An arginine, one of several basic residues in the area, anchors the binding site on this target, a BRCA1 C-terminal domain protein from Lactobacillus. The starting design is a 69-residue minibinder whose third helix lies across that arginine. All structures and binding outcomes here are computational predictions, and none has been measured.

Target sequence: MGNAFLSNWGKPFSNDVIDIQRLFKRIENKPTANIDYMIKFYQLSAPHTRHATEDIKSLVAIYFKLQEDADKKKLSPKNLKKKSSFTLKDIPGDSTKNDESNAFYGKNVSATGTLTNYTRKEIGQIINNIGGKFQMNPGKSTDYLIVGNLNKPSAKQKKAEKLGIPILSENDFLSMIAGYDWL

Starting binder sequence: SEERERQIQAFIYFLQSIAEHSKYFSTEELKLAMSMIKSVLNNEKLSEETEDILMNKFDGLKVLIRKQQ

A model of the two together, with the target as the first chain:
């Protein structure tokens, strides 16, 4: 069980045992995978001296704790995926903040990607408070798609491009909402 | 591939564990997890559903970082 899990985890990184650390290093080229912190987090026994083999043992133990937690909770990947979603019911508009002079007023707007300043839920709340209509997915009626900072287009961005929907960068969005606290 | 999908699912499980135990992680460690999500979104072939899950995890970590302030 543990060997099969380790052998499948991390094949893109050429080394099953250190894949967690390699995921951290790949993003930023920085050694910020704090193994000591994860040892404390799982209440594992930590040696006072650190060796490469001790760090590997800790990563293996962390892998097993993650799998044990998923098994104990009877969680499927599908159930874990659903826990972090929001819906339109979570972002009712505040009509007292409607502003007919704002470029988003009366507009259908969606968002995708990784934004620095706002979550996608917060963008939706801002749009709805202005008097626009936030859409969970872009479609034929969508007037703008706000795109977070990614090096390649998301599936939602590709759909918007096929439909000819104007794309707004995060900076474009920030400029269009500047000067008022919409949240 | 099936193998790639297992790797992505293991990554999502890892992110869930970080979020559930976020008080044991520094702001900088949470920021690194956000950067890892961004790297996966930029460099891996993903379904639309998996992209949305990772983007939601990214947003969730941002909220957790704010609470550490």
């Amino acid at each position: 069980m543990g060997n099969a899990f380790l052998s499948n985890w991390g094949k893109p990184f050429s080394n099953d045992v250190i894949d967690i650390q390699r995921l951290f290093k790949r993003i930023e080229n920085k050694p910020t995978a704090n193994i000591d912190y994860m040892i404390k987090f799982y209440q594992l026994s930590a040696p006072h001296t650190r060796h490469a083999t001790e760090d590997i043992k800790s990563l293996v133990a962390i892998y097993f704790k993650l799998q044990e937690d998923a098994d104990k909770k009877k969680l499927s990947p599908k159930n874990l995926k659903k826990k972090s979603s929001f819906t339109l019911k979570d972002i009712p508009g505040d009509s007292t903040k409607n502003d007919e002079s704002n470029a988003f007023y009366g507009k259908n707007v969606s968002a995708t990607g990784t934004l620095t300043n706002y979550t996608r839920k917060e963008i939706g709340q801002i749009i709805n408070n202005i008097g626009g209509k936030f859409q969970m997915n872009p479609g034929k009626s969508t007037d703008y798609l706000i795109v977070g900072n990614l090096n390649k287009p998301s599936a939602k961005q590709k759909k918007a491009e096929k439909l000819g929907i104007p794309i707004l960068s995060e900076n474009d969005f920030l400029s269009m909402i500047a000067g008022y606290d919409w949240l | 591939s099936e193998e790639r999908e297992r790797q992505i699912q293991a990554f999502i499980y890892f992110l869930q564990s970080i979020a559930e135990h976020s008080k044991y992680f520094s702001t900088e460690e949470l920021k690194l997890a956000m950067s890892m999500i961004k790297s996966v979104l930029n460099n891996e072939k993903l379904s639309e559903e998996t992209e949305d899950i990772l983007m939601n995890k990214f947003d969730g970590l941002k909220v957790l970082i704010r609470k550490q302030q």

Each variant is compared with the template, the leading design at that point.

## Variant 1: position 42

The binder takes serine in place of Asn42, a second-helix residue that touches target Leu150 and Asn151 and hydrogen-bonds to the latter's backbone. Predicted binding is essentially unchanged, and the template stands. Serine gives up Leu150 but keeps the hydrogen bond, which suggests that a smaller polar group suffices.

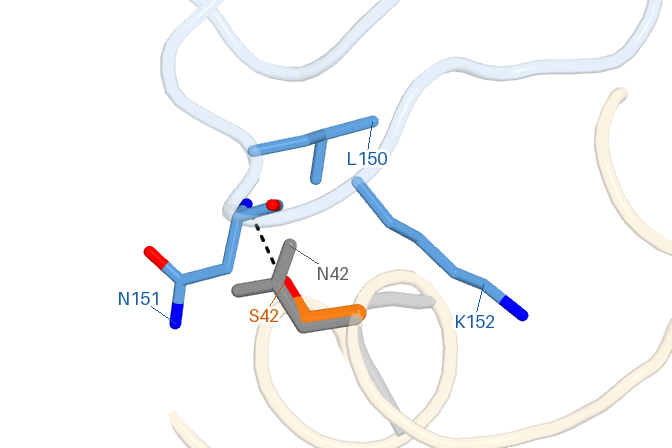
Serine in place of Asn42 near target Leu150, Asn151 and Lys152, with the old side chain gray, the new one orange and target residues blue. These views use one predicted model apiece and draw its polar contacts as dashes; some don't hold up in repeat predictions, and the text doesn't count them.

## Variant 2: position 7

Glutamate goes in place of Gln7, which grazes target Asn8 from the first helix. This variant is a better predicted binder and becomes the template. Glu7 has no persistent partner, and as the binder repositions, its Asn56 leaves target Ser84. These contacts do not explain the gain.

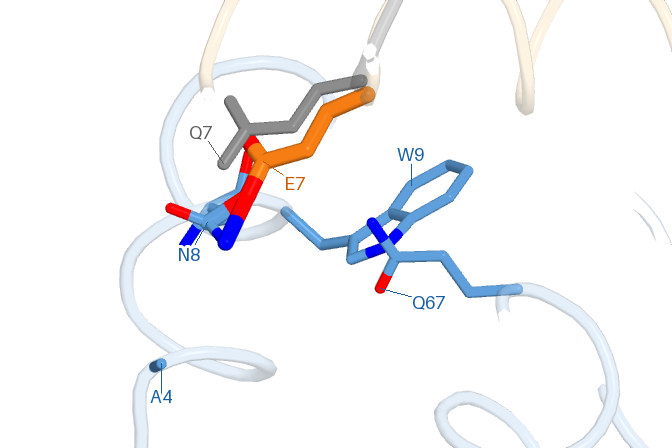
Glutamate in place of Gln7, with target Ala4, Asn8, Trp9 and Gln67.

## Variant 3: position 44

The mutation is lysine in place of Glu44, a loop residue whose backbone hydrogen-bonds to target Lys152. The result is a predicted loss, so Glu44 stays. The backbone bond survives, pointing to charge as a possible cause: a lysine now sits beside a target lysine.

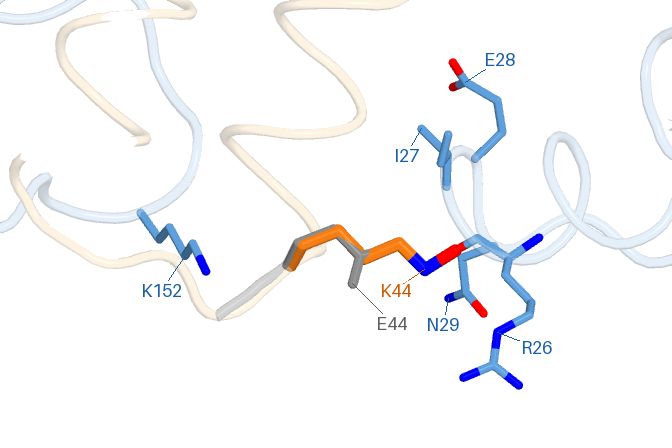
Lysine in place of Glu44, with target Lys152 and the stretch from Arg26 to Asn29.

## Variant 4: position 7

This variant carries phenylalanine in place of Glu7, which has no lasting hold on the target. The prediction is level with the template, and glutamate remains. The ring meets target Trp9 and Phe13 in a shifted pose, to no evident benefit. Negative charge therefore seems inessential at this position.

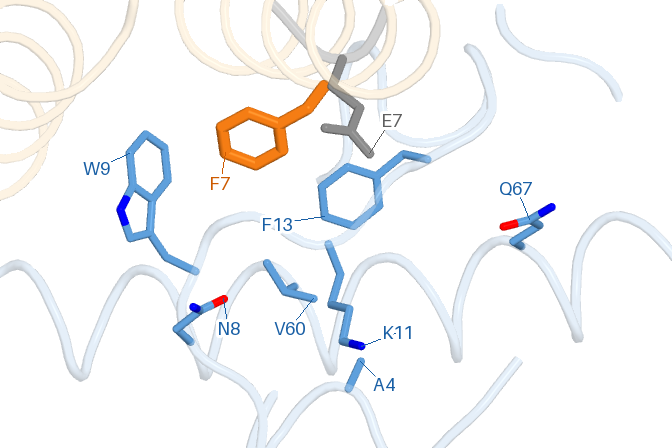
Phenylalanine in place of Glu7, with target residues including Asn8, Trp9 and Phe13.

## Variant 5: position 4

Lysine is tried in place of Arg4, a first-helix residue without a regular target partner. The exchange is neutral for predicted binding and is not kept. Lysine also finds no partner, consistent with a conservative change outside the interface.

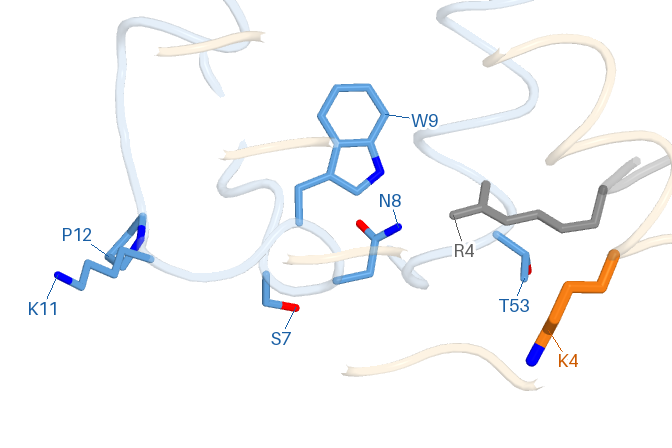
Lysine in place of Arg4, with target residues including Asn8, Trp9 and Lys11.

## Variant 6: position 51

The third helix receives phenylalanine in place of Glu51, which rests against target Ser154 and hydrogen-bonds to the backbone of Ala155. A large predicted loss follows, and the mutation is dropped. No reliable bound arrangement emerges, so the new contacts are unknown. Phenylalanine cannot accept the backbone hydrogen bond, and its bulk may also crowd the site.

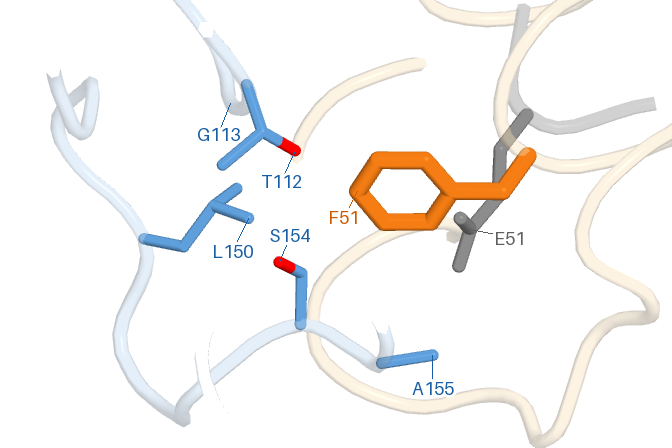
Phenylalanine in place of Glu51, with target Thr112, Gly113, Leu150, Ser154 and Ala155.

## Variant 7: position 25

Methionine stands in place of Phe25, a loop residue that does not consistently reach the target. Predicted binding holds steady, leaving the template as it is. In an altered pose, Met25 touches target Arg26 and binder Phe14 meets target Leu23, but these contacts appear to add little.

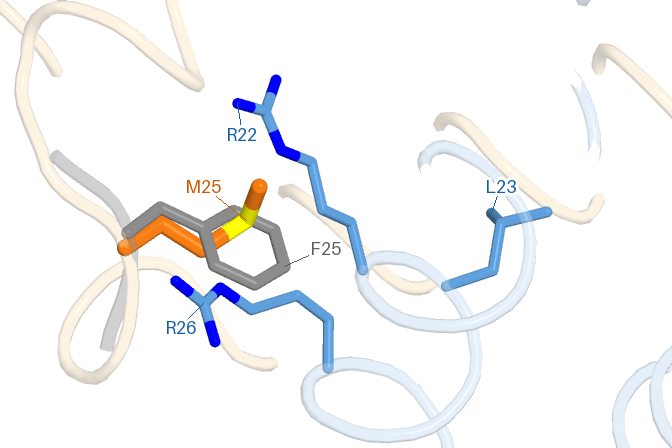
Methionine in place of Phe25, with target Arg22, Leu23 and Arg26.

## Variant 8: positions 35 and 41

The second helix takes glutamate in place of Ser35 and phenylalanine in place of Leu41. Ser35 has no stable target contact, while Leu41 lies against target Leu150. This variant is a much poorer predicted binder, and neither mutation is kept. Glu35 remains unpartnered, and Phe41 touches target Thr114 as well as Leu150. The ring may be too large for the space, though the pairing leaves the cause unresolved.

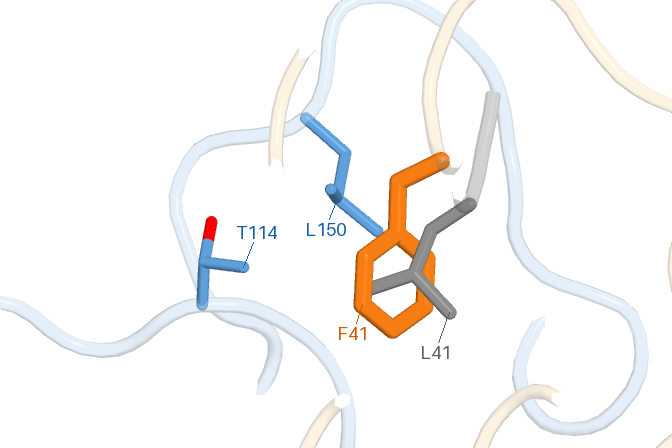
Phenylalanine in place of Leu41, with target Thr114 and Leu150.

## Variant 9: positions 56 and 58

The third helix takes aspartate in place of Asn56 and tryptophan in place of Phe58. Asn56 hydrogen-bonds to target Arg120, and Phe58 sits against target Thr114. Together the mutations give a predicted gain, and both enter the template.

Asp56 forms a salt bridge with Arg120 and a hydrogen bond to the backbone of target Ser85. Trp58 keeps Thr114 and hydrogen-bonds to the backbone of target Leu115, as an indole NH can and a phenyl ring cannot. Nearby, binder Lys38 trades its Thr114 contact for a bond to the backbone of target Asn149. Each mutation plausibly adds polar complementarity, but their contributions cannot be separated.

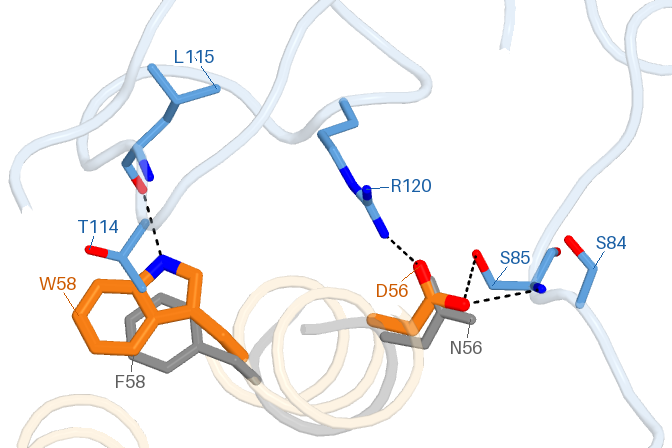
Aspartate in place of Asn56 and tryptophan in place of Phe58, with target Ser84, Ser85, Thr114, Leu115 and Arg120.

## Variant 10: position 17

The mutation is phenylalanine in place of Ser17, which brushes target Leu23 from the first helix. No clear predicted difference results, and serine is retained. Phe17 contacts target Leu23 and Ile27, while binder Ile53 loses target Lys81, so the changes may offset each other.

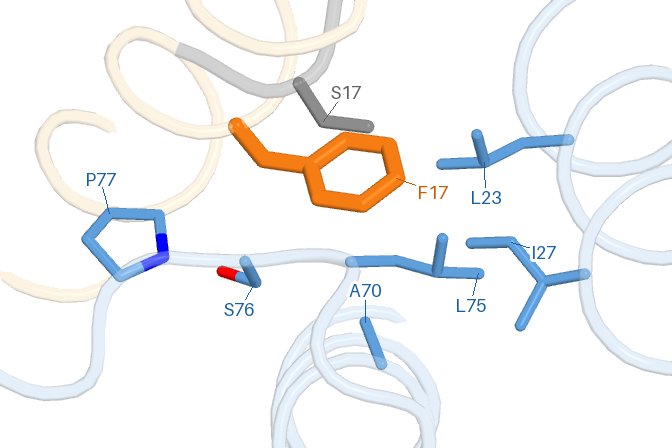
Phenylalanine in place of Ser17, with target residues including Leu23, Ile27 and Leu75.

## Variant 11: position 48

Lysine goes in place of Glu48, a third-helix residue lying against target Ala155 and Lys156. The variant is a poorer predicted binder, so the template keeps glutamate. Lys48 still touches Ala155 but no longer Lys156, probably because the like charges repel.

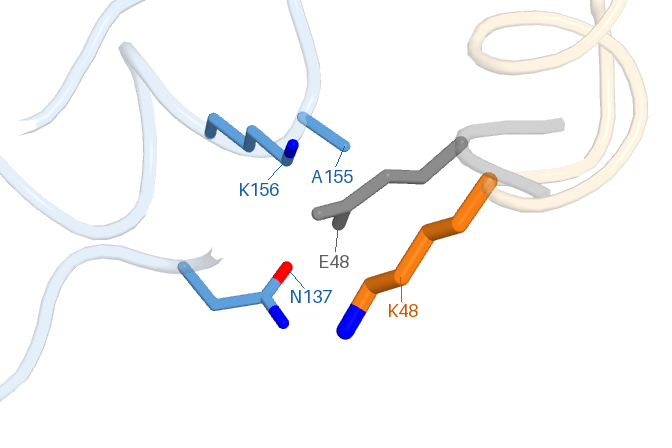
Lysine in place of Glu48, with target Asn137, Ala155 and Lys156.

## Variant 12: position 9

The first helix receives isoleucine in place of Gln9, which in the current template touches target Lys81. A predicted gain makes this the new template. Ile9 settles against target Leu75 and Pro77, a nonpolar patch that likely suits a branched hydrocarbon better than an amide. The adjusted pose may help too: binder Tyr13 gains target Leu66 and a hydrogen bond to the Ser76 backbone, and binder Glu20 forms a salt bridge with target Lys83.

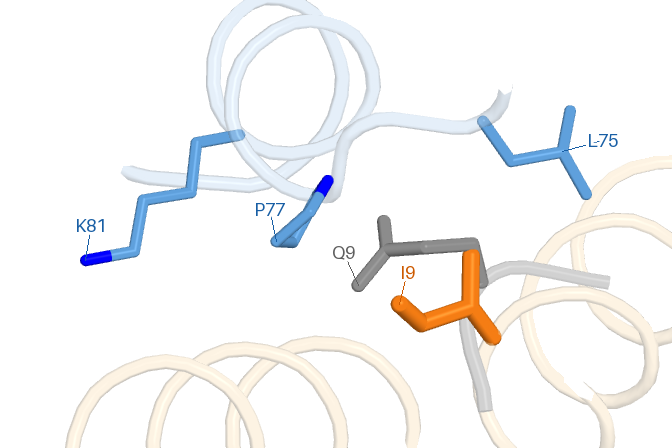
Isoleucine in place of Gln9, with target Leu75, Pro77 and Lys81.

## Variant 13: position 4

This variant has methionine in place of Arg4, which still lacks a target partner. It is a comparable predicted binder and is not adopted. Met4 makes no lasting contact either, although binder Tyr13 and Gln16 slip from target Leu66 and Leu80, respectively. Position 4 appears indifferent to the loss of its charge.

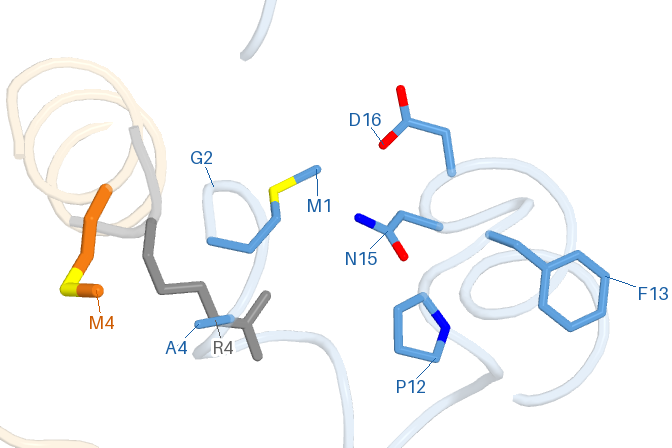
Methionine in place of Arg4, with target residues including Met1, Pro12 and Phe13.

## Variant 14: position 62

Tyrosine is tried in place of Lys62, a third-helix residue that touches target Thr116 and hydrogen-bonds to the backbones of Leu115 and Tyr118. The outcome is a predicted loss, and Lys62 stays. Tyr62 bonds instead to the backbones of target Thr116 and Asn117. At a distance, binder Tyr13 loses target Leu66 and Ser76, and binder Ile53 loses target Pro77. A flexible, positively charged donor probably fits this loop's carbonyls better than a rigid phenol.

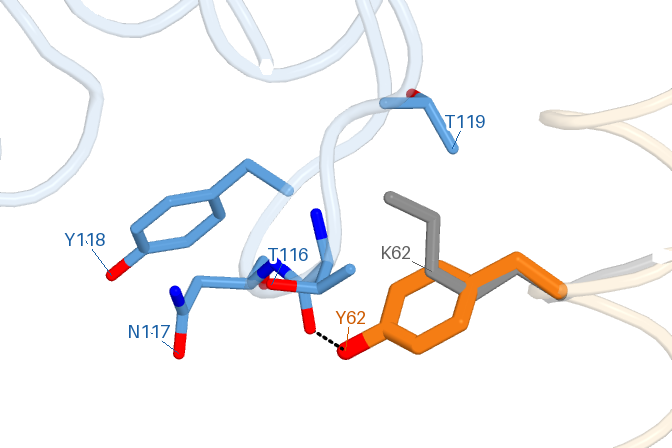
Tyrosine in place of Lys62, with target Thr116, Asn117, Tyr118 and Thr119.

## Variant 15: positions 25 and 29

The binder takes isoleucine in place of loop residue Phe25 and glutamine in place of second-helix Glu29, neither of which regularly contacts the target. Predicted binding is about the same, and the template is retained. In a shifted pose, Ile25 meets target Leu59 and Gln29 meets target Phe41 and Tyr42. Binder contacts with target Pro77, Leu80 and Lys83 are lost, perhaps cancelling any benefit.

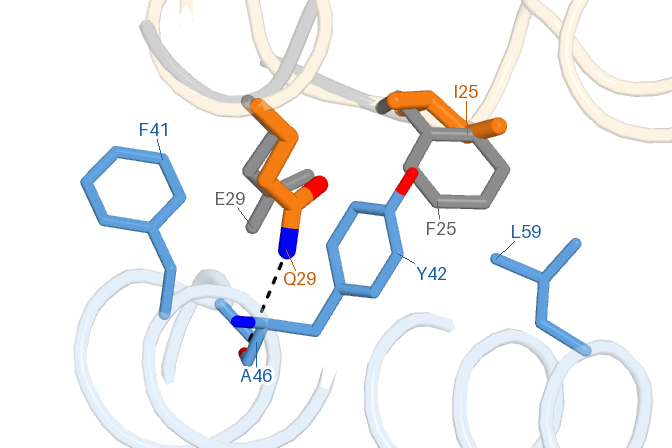
Isoleucine in place of Phe25 and glutamine in place of Glu29, with target Phe41, Tyr42, Ala46 and Leu59.

## Variant 16: positions 7 and 62

The mutations are isoleucine in place of the unpartnered Glu7 and arginine in place of Lys62, which bonds to the backbones of target Leu115 and Tyr118. The pair yields neither a predicted gain nor a loss and is set aside. Ile7 stays clear of the target, while Arg62 preserves those bonds and adds one to the target Thr116 backbone. This fits a preference for a basic donor, although arginine is not tested alone.

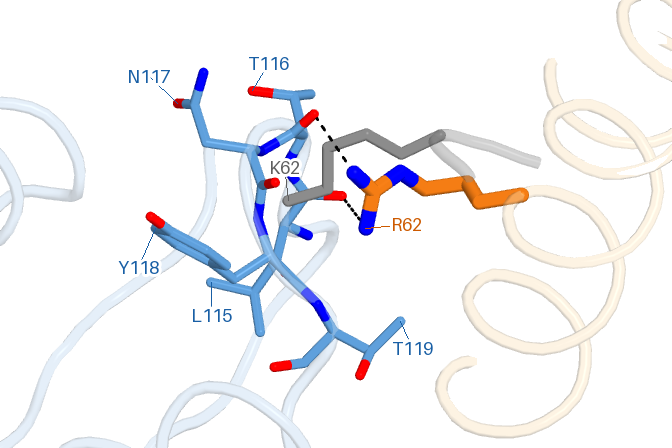
Arginine in place of Lys62, with the target loop from Leu115 to Thr119.

## Variant 17: position 10

Glycine goes in place of Ala10, a first-helix residue touching target Leu66. The prediction hardly moves, and alanine remains. Gly10 only skims target Leu23 and Tyr63, and binder Tyr13 loses target Leu66 and Ser76, suggesting that these contacts are dispensable.

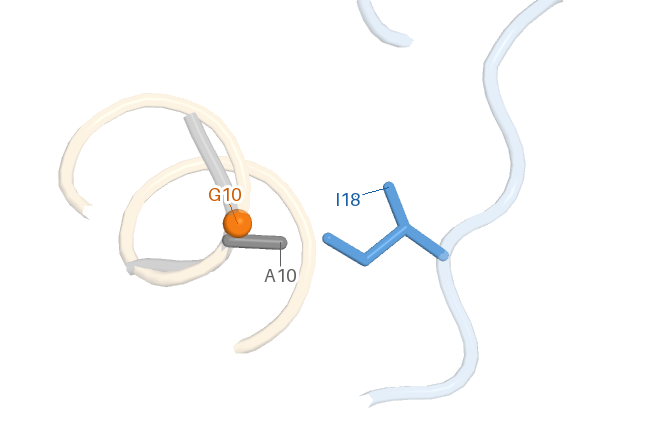
Glycine in place of Ala10, with target Ile18.

## The final design

The best design overall is variant 12, which carries Glu7, Ile9, Asp56 and Trp58. It is a far better predicted binder than the starting design, and its interface is modelled with confidence.

Final binder sequence: SEEREREIIAFIYFLQSIAEHSKYFSTEELKLAMSMIKSVLNNEKLSEETEDILMDKWDGLKVLIRKQQ

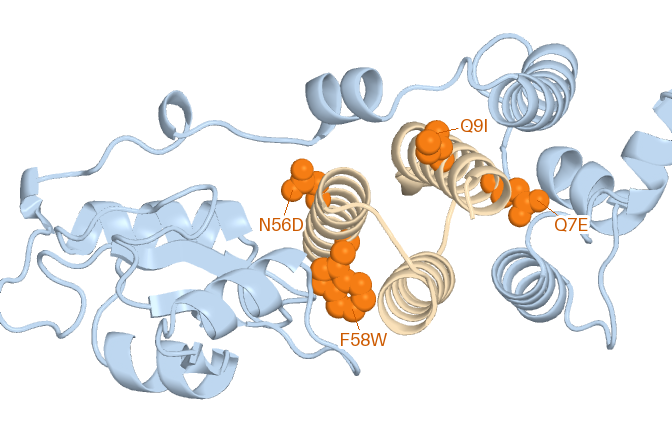
The final complex, with the target pale blue, the binder pale orange and side chains that differ from the start as orange spheres.

## What the target wants

The predictions favor an acidic third helix facing the target's basic residues. Binder Asp56 and Asp59 engage target Arg120, while binder Asp52 pairs with target Lys156 and binder Glu48 lies near it. They also favor side chains that hydrogen-bond to exposed target backbone: an acceptor at binder position 51 for Ala155, tryptophan at 58 for Leu115, and lysine or possibly arginine at 62 for Leu115 and Tyr118. Support for Asp56 and Trp58 applies to them as a pair.

On the first helix, the predictions favor a branched nonpolar residue at position 9 against target Leu75 and Pro77, with binder Ile12 and Tyr13 covering target Leu80. Binder positions 4, 10, 17, 25 and 42 tolerate the substitutions tried, and the gain at position 7 remains unexplained.

The changes to avoid, by these predictions, are lysine at binder positions 44 and 48, aromatic rings at 51 and 62, and the combination of Glu35 with Phe41. Extra nonpolar contacts outside the main site bring no predicted gain in these variants.